The target is an Hpt domain-containing protein from Chitinimonas, possibly just one domain of it: MMDLHGNTTEFQERLLATFWREAQGHIDAMTPLLAWLEPAASGDNQVRALERLFREAHGLKGAAQVVDRPEIAAQSRQLERLVMSVRQCEQPITSAQAAALIDAVAATQHAVLRDKQG

The starting binder, a 92-residue minibinder: SRLRRELLRELRRRSAEEAMPLIDKVLEIAGEGAEEVEEYLLRVIERFIEDAEEEAEEGEEVDEEYIEYIVEGLERQLQRILKVVEEEAERR

The predicted pose of the binder on its target:
């Protein structure tokens, strides 16, 4: 219920509901990209997967900022930065980079699911 | 550096230009709730800009591409807020 004393709880709850739908879309889109992050998968598909992962992380970061979800925004930013740094090297990704990317995706997905549950 | 500070000022200017038409439209639609929504929007915009400035302070390369990247992100989020406001207005 909206409170006339400056509390826009109903409006913020509607934004949050829209956020959950969109955030679920972002984290679902990340899962199939993980198959391309292995060092052995190098090539055009890996480049495209990194580009897509960057866009998903960027979009999720912005959406989380709007609804004041700093943990999700921080995880998305970490993922976004990691993907950008890997893309800028323009070399086959290393096993360490692949592991870091997979961990960052998992942390981002977990933050969204954790926040959604509660 | 002076160039970096000029680019950050440009980021704020571009962000304000992008936001103003959307804020105006939200206020027209929101009616009696407009002051609370406006206050929320202004906080969101400032938070978004501050986060971009902090990212730049952490060593991000600030150039015109970075500014466009941030401004486009802001526009996308404001459009989402506008859609929520429009849906509330349709519910009467």
């Amino acid at each position: 219920m909206m409170d006339l004393h400056g509390n826009t709880t109903e409006f913020q709850e509607r934004l949050l509901a829209t956020f959950w739908r969109e955030a679920q879309g972002h984290i679902d889109a990340m899962t199939p990209l993980l198959a391309w992050l292995e060092p052995a998968a190098s090539g055009d598909n890996q480049v495209r997967a990194l580009e897509r992962l960057f866009r998903e992380a960027h979009g999720l970061k912005g959406a989380a900022q709007v609804v004041d979800r700093p943990e999700i925004a921080a995880q998305s930013r970490q993922l976004e930065r990691l993907v950008m740094s890997v893309r800028q090297c323009e070399q086959p990704i290393t096993s360490a980079q692949a592991a870091a990317l997979i961990d960052a995706v998992a942390a981002t997905q977990h933050a969204v699911l954790r926040d959604k549950q509660g | 550096s002076r160039l970096r500070r000029e680019l950050l000022r440009e980021l704020r200017r571009r962000s304000a230009e992008e936001a103003m038409p959307l804020i105006d439209k939200v206020l027209e639609i929101a009616g009696e709730g407009a002051e609370e929504v406006e206050e929320y929007l202004l906080r969101v915009i400032e938070r978004f800009i501050e986060d971009a400035e902090e990212e730049a302070e952490e060593g991000e390369e600030v150039d015109e591409e970075y500014i466009e990247y941030i401004v486009e992100g802001l526009e996308r989020q404001l459009q989402r807020i506008l859609k929520v406001v429009e849906e509330e207005a349709e519910r009467r």

The binder's second and third helices lay across a mostly helical site. Target Phe11, Leu15 and Val66 formed a hydrophobic patch, with target Phe54 and His58 further along and charged residues such as Arg14, Glu22, Lys61 and Arg77 around the edges. All structures and binding outcomes here were computed, not measured. Each trial was compared with the template, meaning the best design up to that point.

## Trial 1

The predicted call for E60V+R76N+I81F+R91Q was a loss of binding. No reliable complex emerged. In the template, binder Glu60 had paired with target Arg81, binder Arg76 had hydrogen-bonded to target His58, and binder Ile81 had sat against target Leu15 and Val66. Lost polar contacts or crowding by phenylalanine could have outweighed removing binder Arg91's like charge near target Arg14.

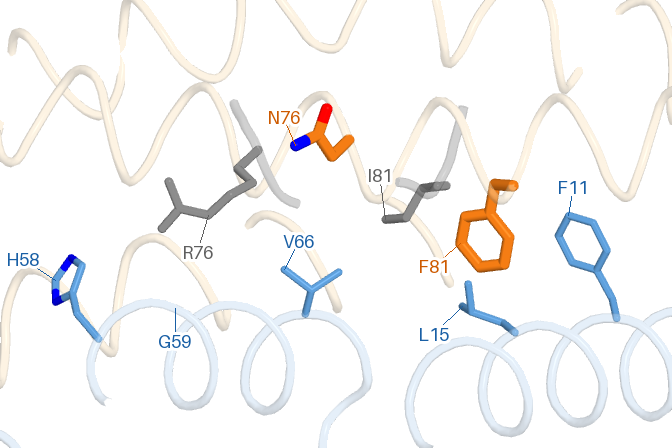
I81F and R76N near target Phe11, Leu15, His58 and Val66, with old side chains gray, new ones orange and target residues blue. Throughout, dashed lines are the polar contacts of just the one model drawn; the discussion ignores those that don't recur across predictions.

## Trial 2

Y69E was flagged for a predicted drop in affinity. Binder Tyr69 had rested on target Phe54 and His58 and hydrogen-bonded to His58 and Glu80. With glutamate, the binder could not be placed with confidence. The likely cost was losing the aromatic ring, perhaps compounded by bringing a negative charge toward target Glu80.

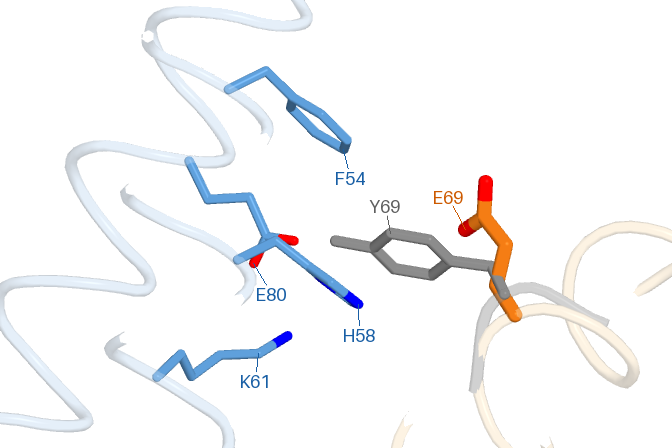
Y69E with target Phe54, His58, Lys61 and Glu80.

## Trial 3

F48L made the binder a better partner in the prediction. Binder Phe48 had touched only target Gln65, whereas leucine also reached Val66. The pose shifted: binder Leu41 met target Phe11, and binder Arg47 hydrogen-bonded to the backbone of target Gln65 and Val66. Some contacts went, including binder Asp51's hydrogen bond to target Gln65. The smaller, branched side chain probably let the helix settle more comfortably. This variant became the template.

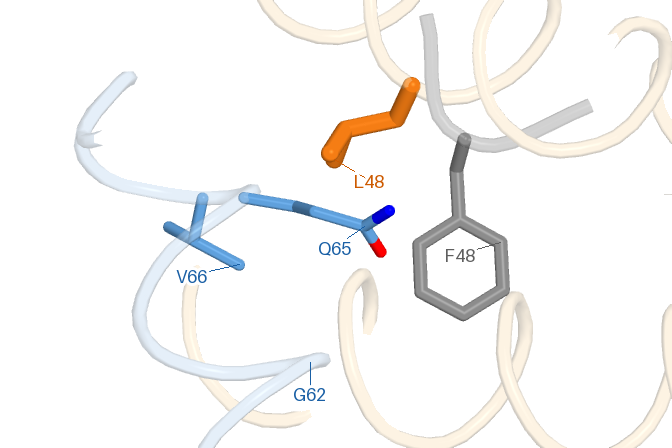
F48L beside target Gly62, Gln65 and Val66.

## Trial 4

Y40R in the binder was expected to lower affinity sharply. Binder Tyr40 had covered target Phe11, Gln12 and Leu15, and the arginine variant found no dependable pose. A flexible, charged side chain was presumably a poor substitute for a flat ring on this largely nonpolar surface.

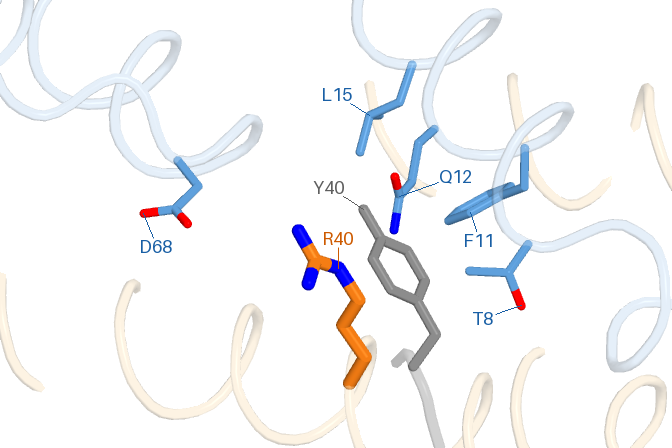
Y40R with target Phe11, Gln12 and Leu15 among the surrounding residues.

## Trial 5

Q77N+E88L was expected to improve binding. Binder Asn77 kept glutamine's contacts with target Gly62 and Val66 and its hydrogen bond to Gln65, but not the one to the Gly62 backbone. Binder Leu88 gave up glutamate's salt bridge with target Arg14 and lay against Glu10 and Phe11. Leucine plausibly suited that aromatic neighbor and avoided a like charge near target Glu10, though neither change was tested alone. Both entered the template.

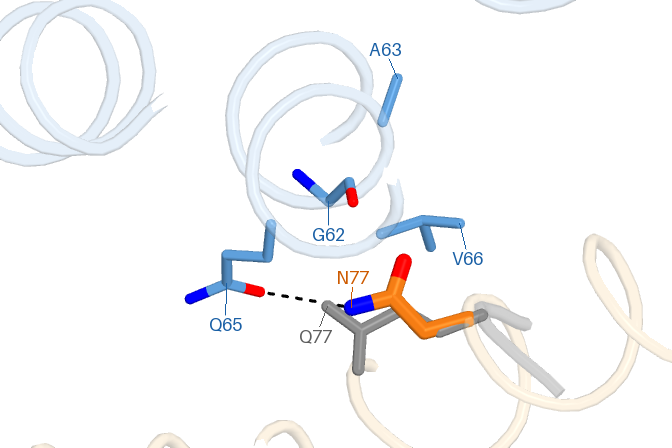
Q77N next to target Gly62, Ala63, Gln65 and Val66.

## Trial 6

For G33Y+Y66F, the computed call was a large loss. Binder Gly33 had only grazed target His5 and Gly6, while tyrosine hydrogen-bonded to target Glu10. Binder position 66 had no lasting target contact either way. The pose moved, and binder Leu41 left target Phe11 as binder Glu36 arrived there. A bulky ring replacing glycine may have displaced the helix, but the contacts did not clearly explain so big a drop.

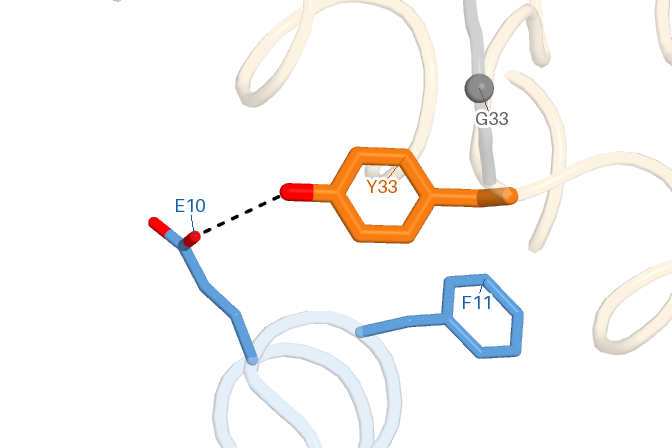
G33Y near target Glu10 and Phe11, with the old binder laid onto the new pose.

## Trial 7

R47A+E72M+E87R+R91E drew a flag for a predicted affinity gain. Binder Arg47 had bonded to the backbone of target Gln65 and Val66 and paired with Asp68; alanine simply rested on Gln65. Binder Met72 lost glutamate's hydrogen bond to target His58, and binder Arg87 brought a like charge near target Arg14. At binder position 91, the charge reversal traded a salt bridge with target Glu10 for one with Arg14, and swapped which of them repelled it.

Taken one by one, these contacts hardly explained the result. The pose also shifted, so the overall fit may have mattered more. All four changes were carried into the template.

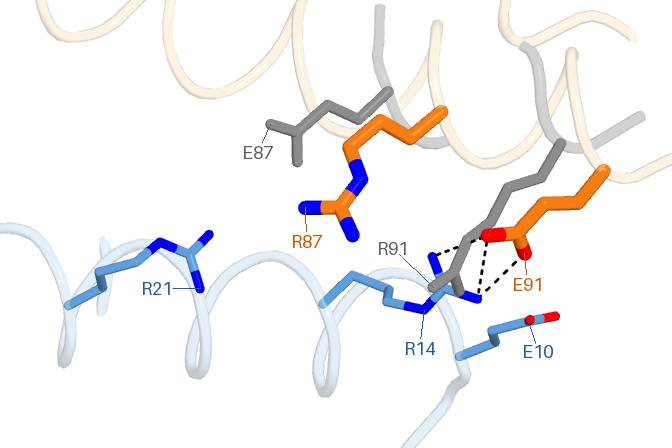
R91E and E87R near target Glu10, Arg14 and Arg21, with the old binder laid onto the new pose.

## Trial 8

G59D+V84L made the modelled binding much worse. No trustworthy pose remained. Binder Val84 had nestled among target Phe11, Arg14 and Leu15, where a longer side chain might have fitted less well. Binder Gly59 had no steady hold on the target, but replacing a loop glycine could have strained the turn between the helices.

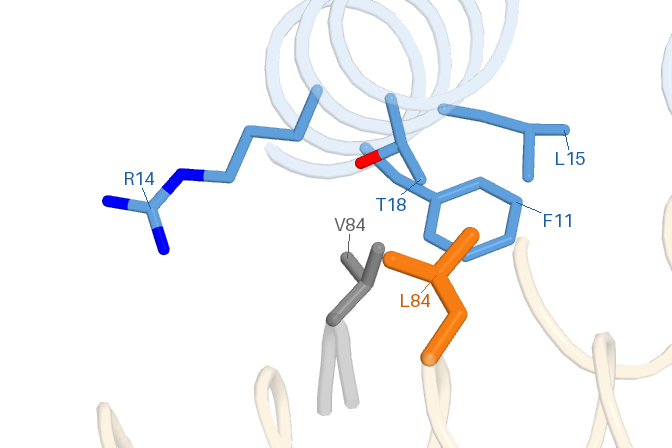
V84L among target Phe11, Arg14, Leu15 and Thr18.

## Trial 9

E50D+E65R+V85I+R87M was expected to cut affinity substantially. The shorter binder Asp50 lost glutamate's hydrogen bond to target Gln65, and binder Arg65 lost glutamate's salt bridge with target Arg87. Binder Ile85 still touched target Phe11, and binder Met87 removed a like charge near target Arg14. The two lost polar contacts were therefore the most visible suspects.

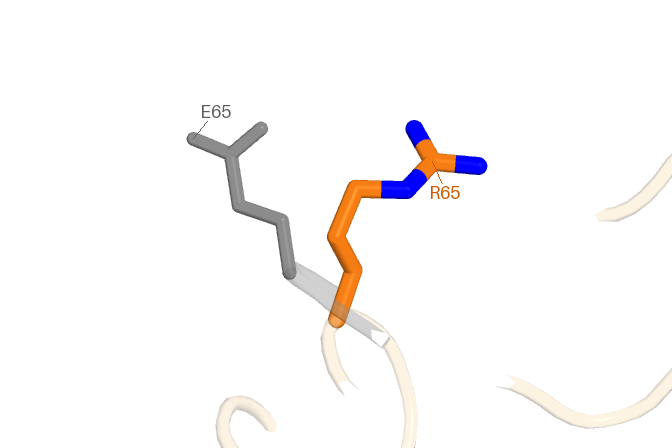
E65R, with the old binder laid onto the new pose and no target residue close enough to draw.

## Trial 10

D51W was expected to weaken binding greatly. Binder Asp51 had formed a salt bridge with target Lys61. Tryptophan instead lay against target Gln65, Pro70 and Ala73, and the pose shifted, pulling binder Glu36 off target Thr9 and Phe11. Binder Glu55 took over the pairing with target Lys61, which suggested that the ring's bulk was a problem as well as the missing charge.

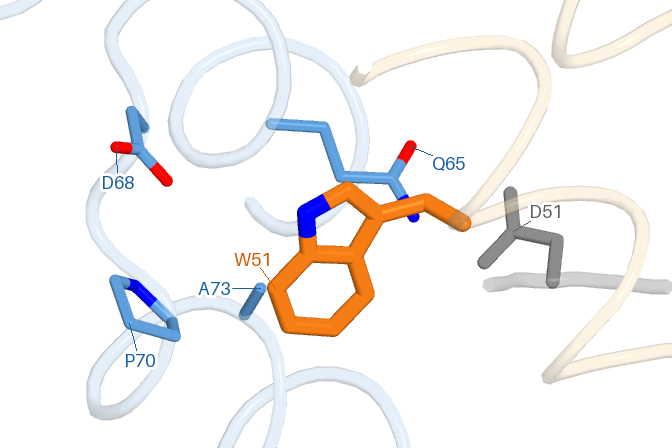
D51W near target Gln65, Pro70 and Ala73, with the old binder laid onto the new pose.

## Trial 11

The prediction for R43W+Y69W was a heavy loss. Binder Arg43 had leaned on target Val66 and hydrogen-bonded to its backbone. Binder Tyr69 had lain against target Phe54 and Arg55, with a backbone hydrogen bond involving His58. The variant had no convincing placement. Either tryptophan could have been too bulky, so an aromatic ring at position 69 did not guarantee a fit.

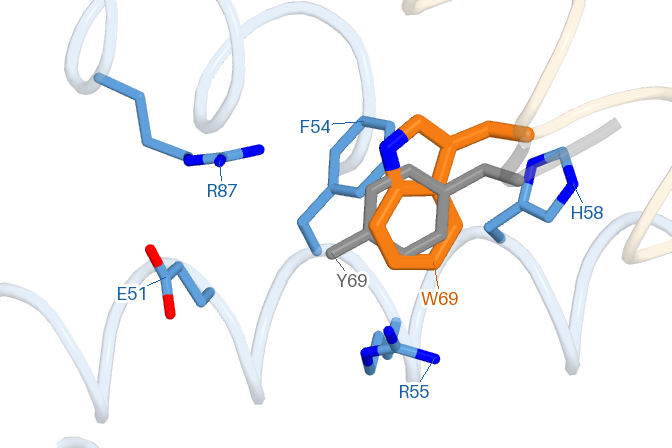
Y69W with target Phe54, Arg55 and His58 among its neighbors.

## Trial 12

R80A was flagged for a steep fall in predicted affinity. Binder Arg80 had done two jobs, laying its long side chain across target Leu15, Thr18 and Ala63 and forming a salt bridge with Glu22. Alanine was too short for either, which probably explained why no credible complex was found.

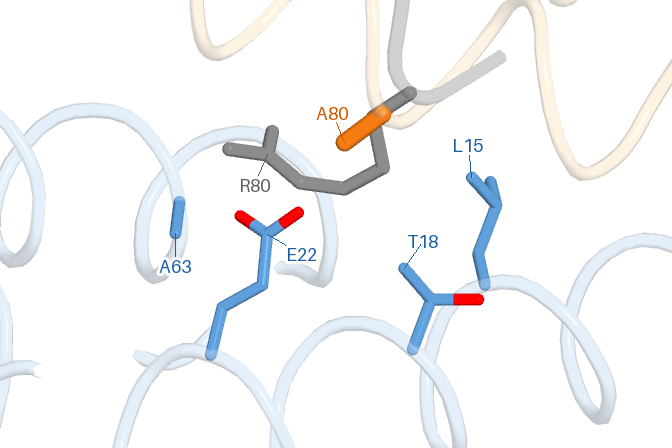
R80A facing target Leu15, Thr18, Glu22 and Ala63.

## Trial 13

A47N+V84L left the binder far weaker in the prediction. Binder Asn47 lost alanine's contact with target Gln65. Binder Leu84 kept target Phe11 and Leu15 but lost Arg14, and the shifted pose took binder Glu36 away from target Thr9 and Phe11. This was a second large loss involving V84L, which cast suspicion on it, though it again had company.

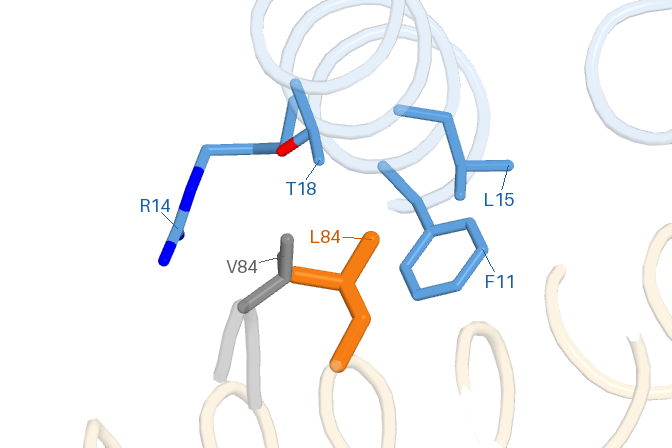
V84L alongside target Phe11, Arg14, Leu15 and Thr18.

## Trial 14

V37A+A47Y+R80M+V84A was expected to lower affinity. Binder Ala37 still touched target Phe11, and binder Tyr47 reached target Val66 as well as Gln65. Binder Met80 kept arginine's packing and added target Phe19, but could not form the salt bridge with Glu22. Binder Ala84 no longer reached target Phe11.

A pose survived here, unlike with R80A, hinting that a long side chain at position 80 did part of the job without a charge. The other changes blurred that comparison.

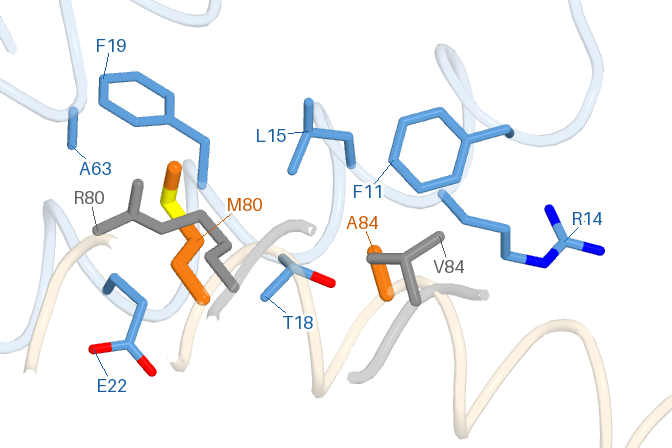
R80M and V84A with target Phe11, Arg14, Leu15, Phe19 and Glu22.

## Trial 15

A47Y+E50D+E58R+L88Y was expected to weaken binding severely. No pose could be trusted. Binder Glu58 had paired with target Arg81, so arginine may have turned attraction into repulsion. Binder Asp50 risked losing target Gln65 again, and tyrosine may have crowded binder Leu88's spot against target Glu10, Phe11 and Arg14. Binder Tyr47 had been compatible with a pose in trial 14.

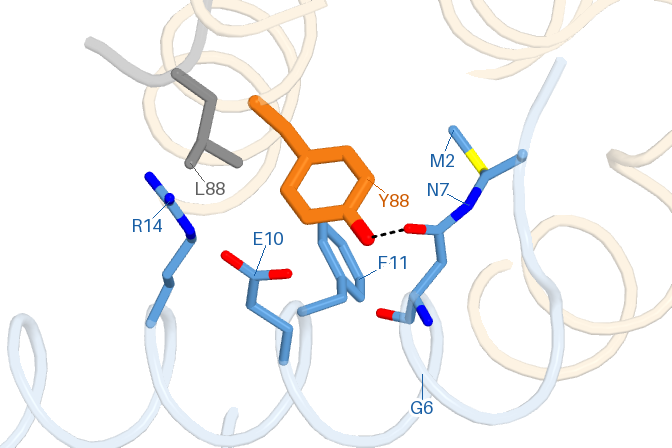
L88Y near target Glu10, Phe11 and Arg14.

## Trial 16

The computed call for E58Y+Y69N+I81V+V84M was a large loss. The complex could not be modelled confidently. The changes removed the charge that paired binder Glu58 with target Arg81, took binder Tyr69's ring from target Phe54, and resized binder Ile81 and Val84, both of which had touched target Phe11. Any of these could have contributed.

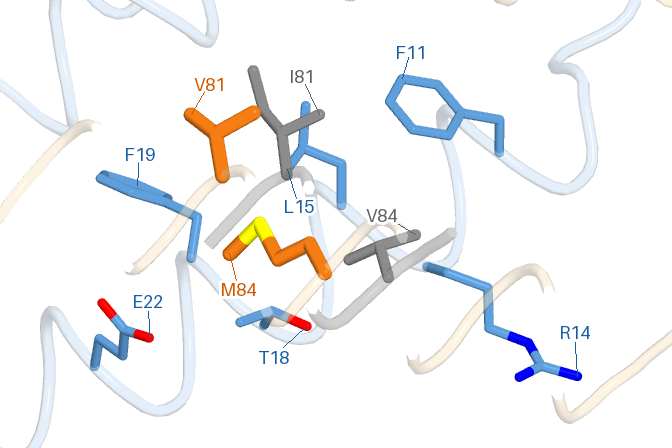
V84M and I81V near target Phe11, Arg14 and Leu15, with the variant laid onto the earlier design's pose.

## The best design and what the target wants

The best design was the template from trial 7: SRLRRELLRELRRRSAEEAMPLIDKVLEIAGEGAEEVEEYLLRVIEALIEDAEEEAEEGEEVDEEYIEYIVMGLERNLQRILKVVERLAEER

It carried R47A+F48L+E72M+Q77N+E87R+E88L+R91E. Its modelled interface was confident, and its predicted binding was far better than that of the start.

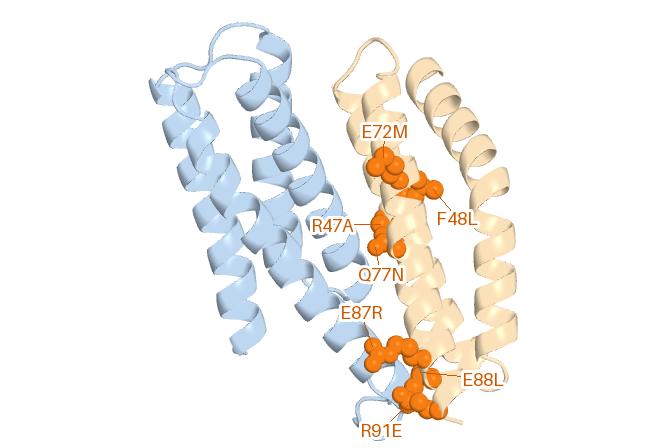
The whole final complex, with the target pale blue, the binder pale orange and side chains that differ from the start as orange spheres.

The predictions favored close nonpolar cover of target Phe11 and Leu15, supplied by binder Tyr40 and the aliphatic Val37, Ile81, Val84, Val85 and Leu88. Every variant that resized binder Val84 fared worse, though always alongside other changes. Single changes gave firmer support for tyrosine over a charged residue at binder positions 40 and 69, the latter facing target Phe54, and for leucine over phenylalanine at 48. Binder position 80 appeared to need a long side chain, preferably arginine, to span target Leu15 and pair with Glu22.

Around that core, the favored design set binder Asp51, Glu54, Glu58, Glu65 and Glu91 against target Lys61, Arg77, Arg81, Arg87 and Arg14, respectively. Of these, only Asp51 was tested alone in that design. Near target Gly62, Gln65 and Val66, it used compact binder Ala47 and Asn77, with binder Arg43 and Glu50 reaching in to make hydrogen bonds.

The predictions argued against replacing those tyrosines with charges, truncating binder Arg80 or putting tryptophan at binder position 51. More tentatively, they disfavored removing the acids that faced the target's arginines and adding large aromatic rings, since new contacts did not reliably mean better predicted binding.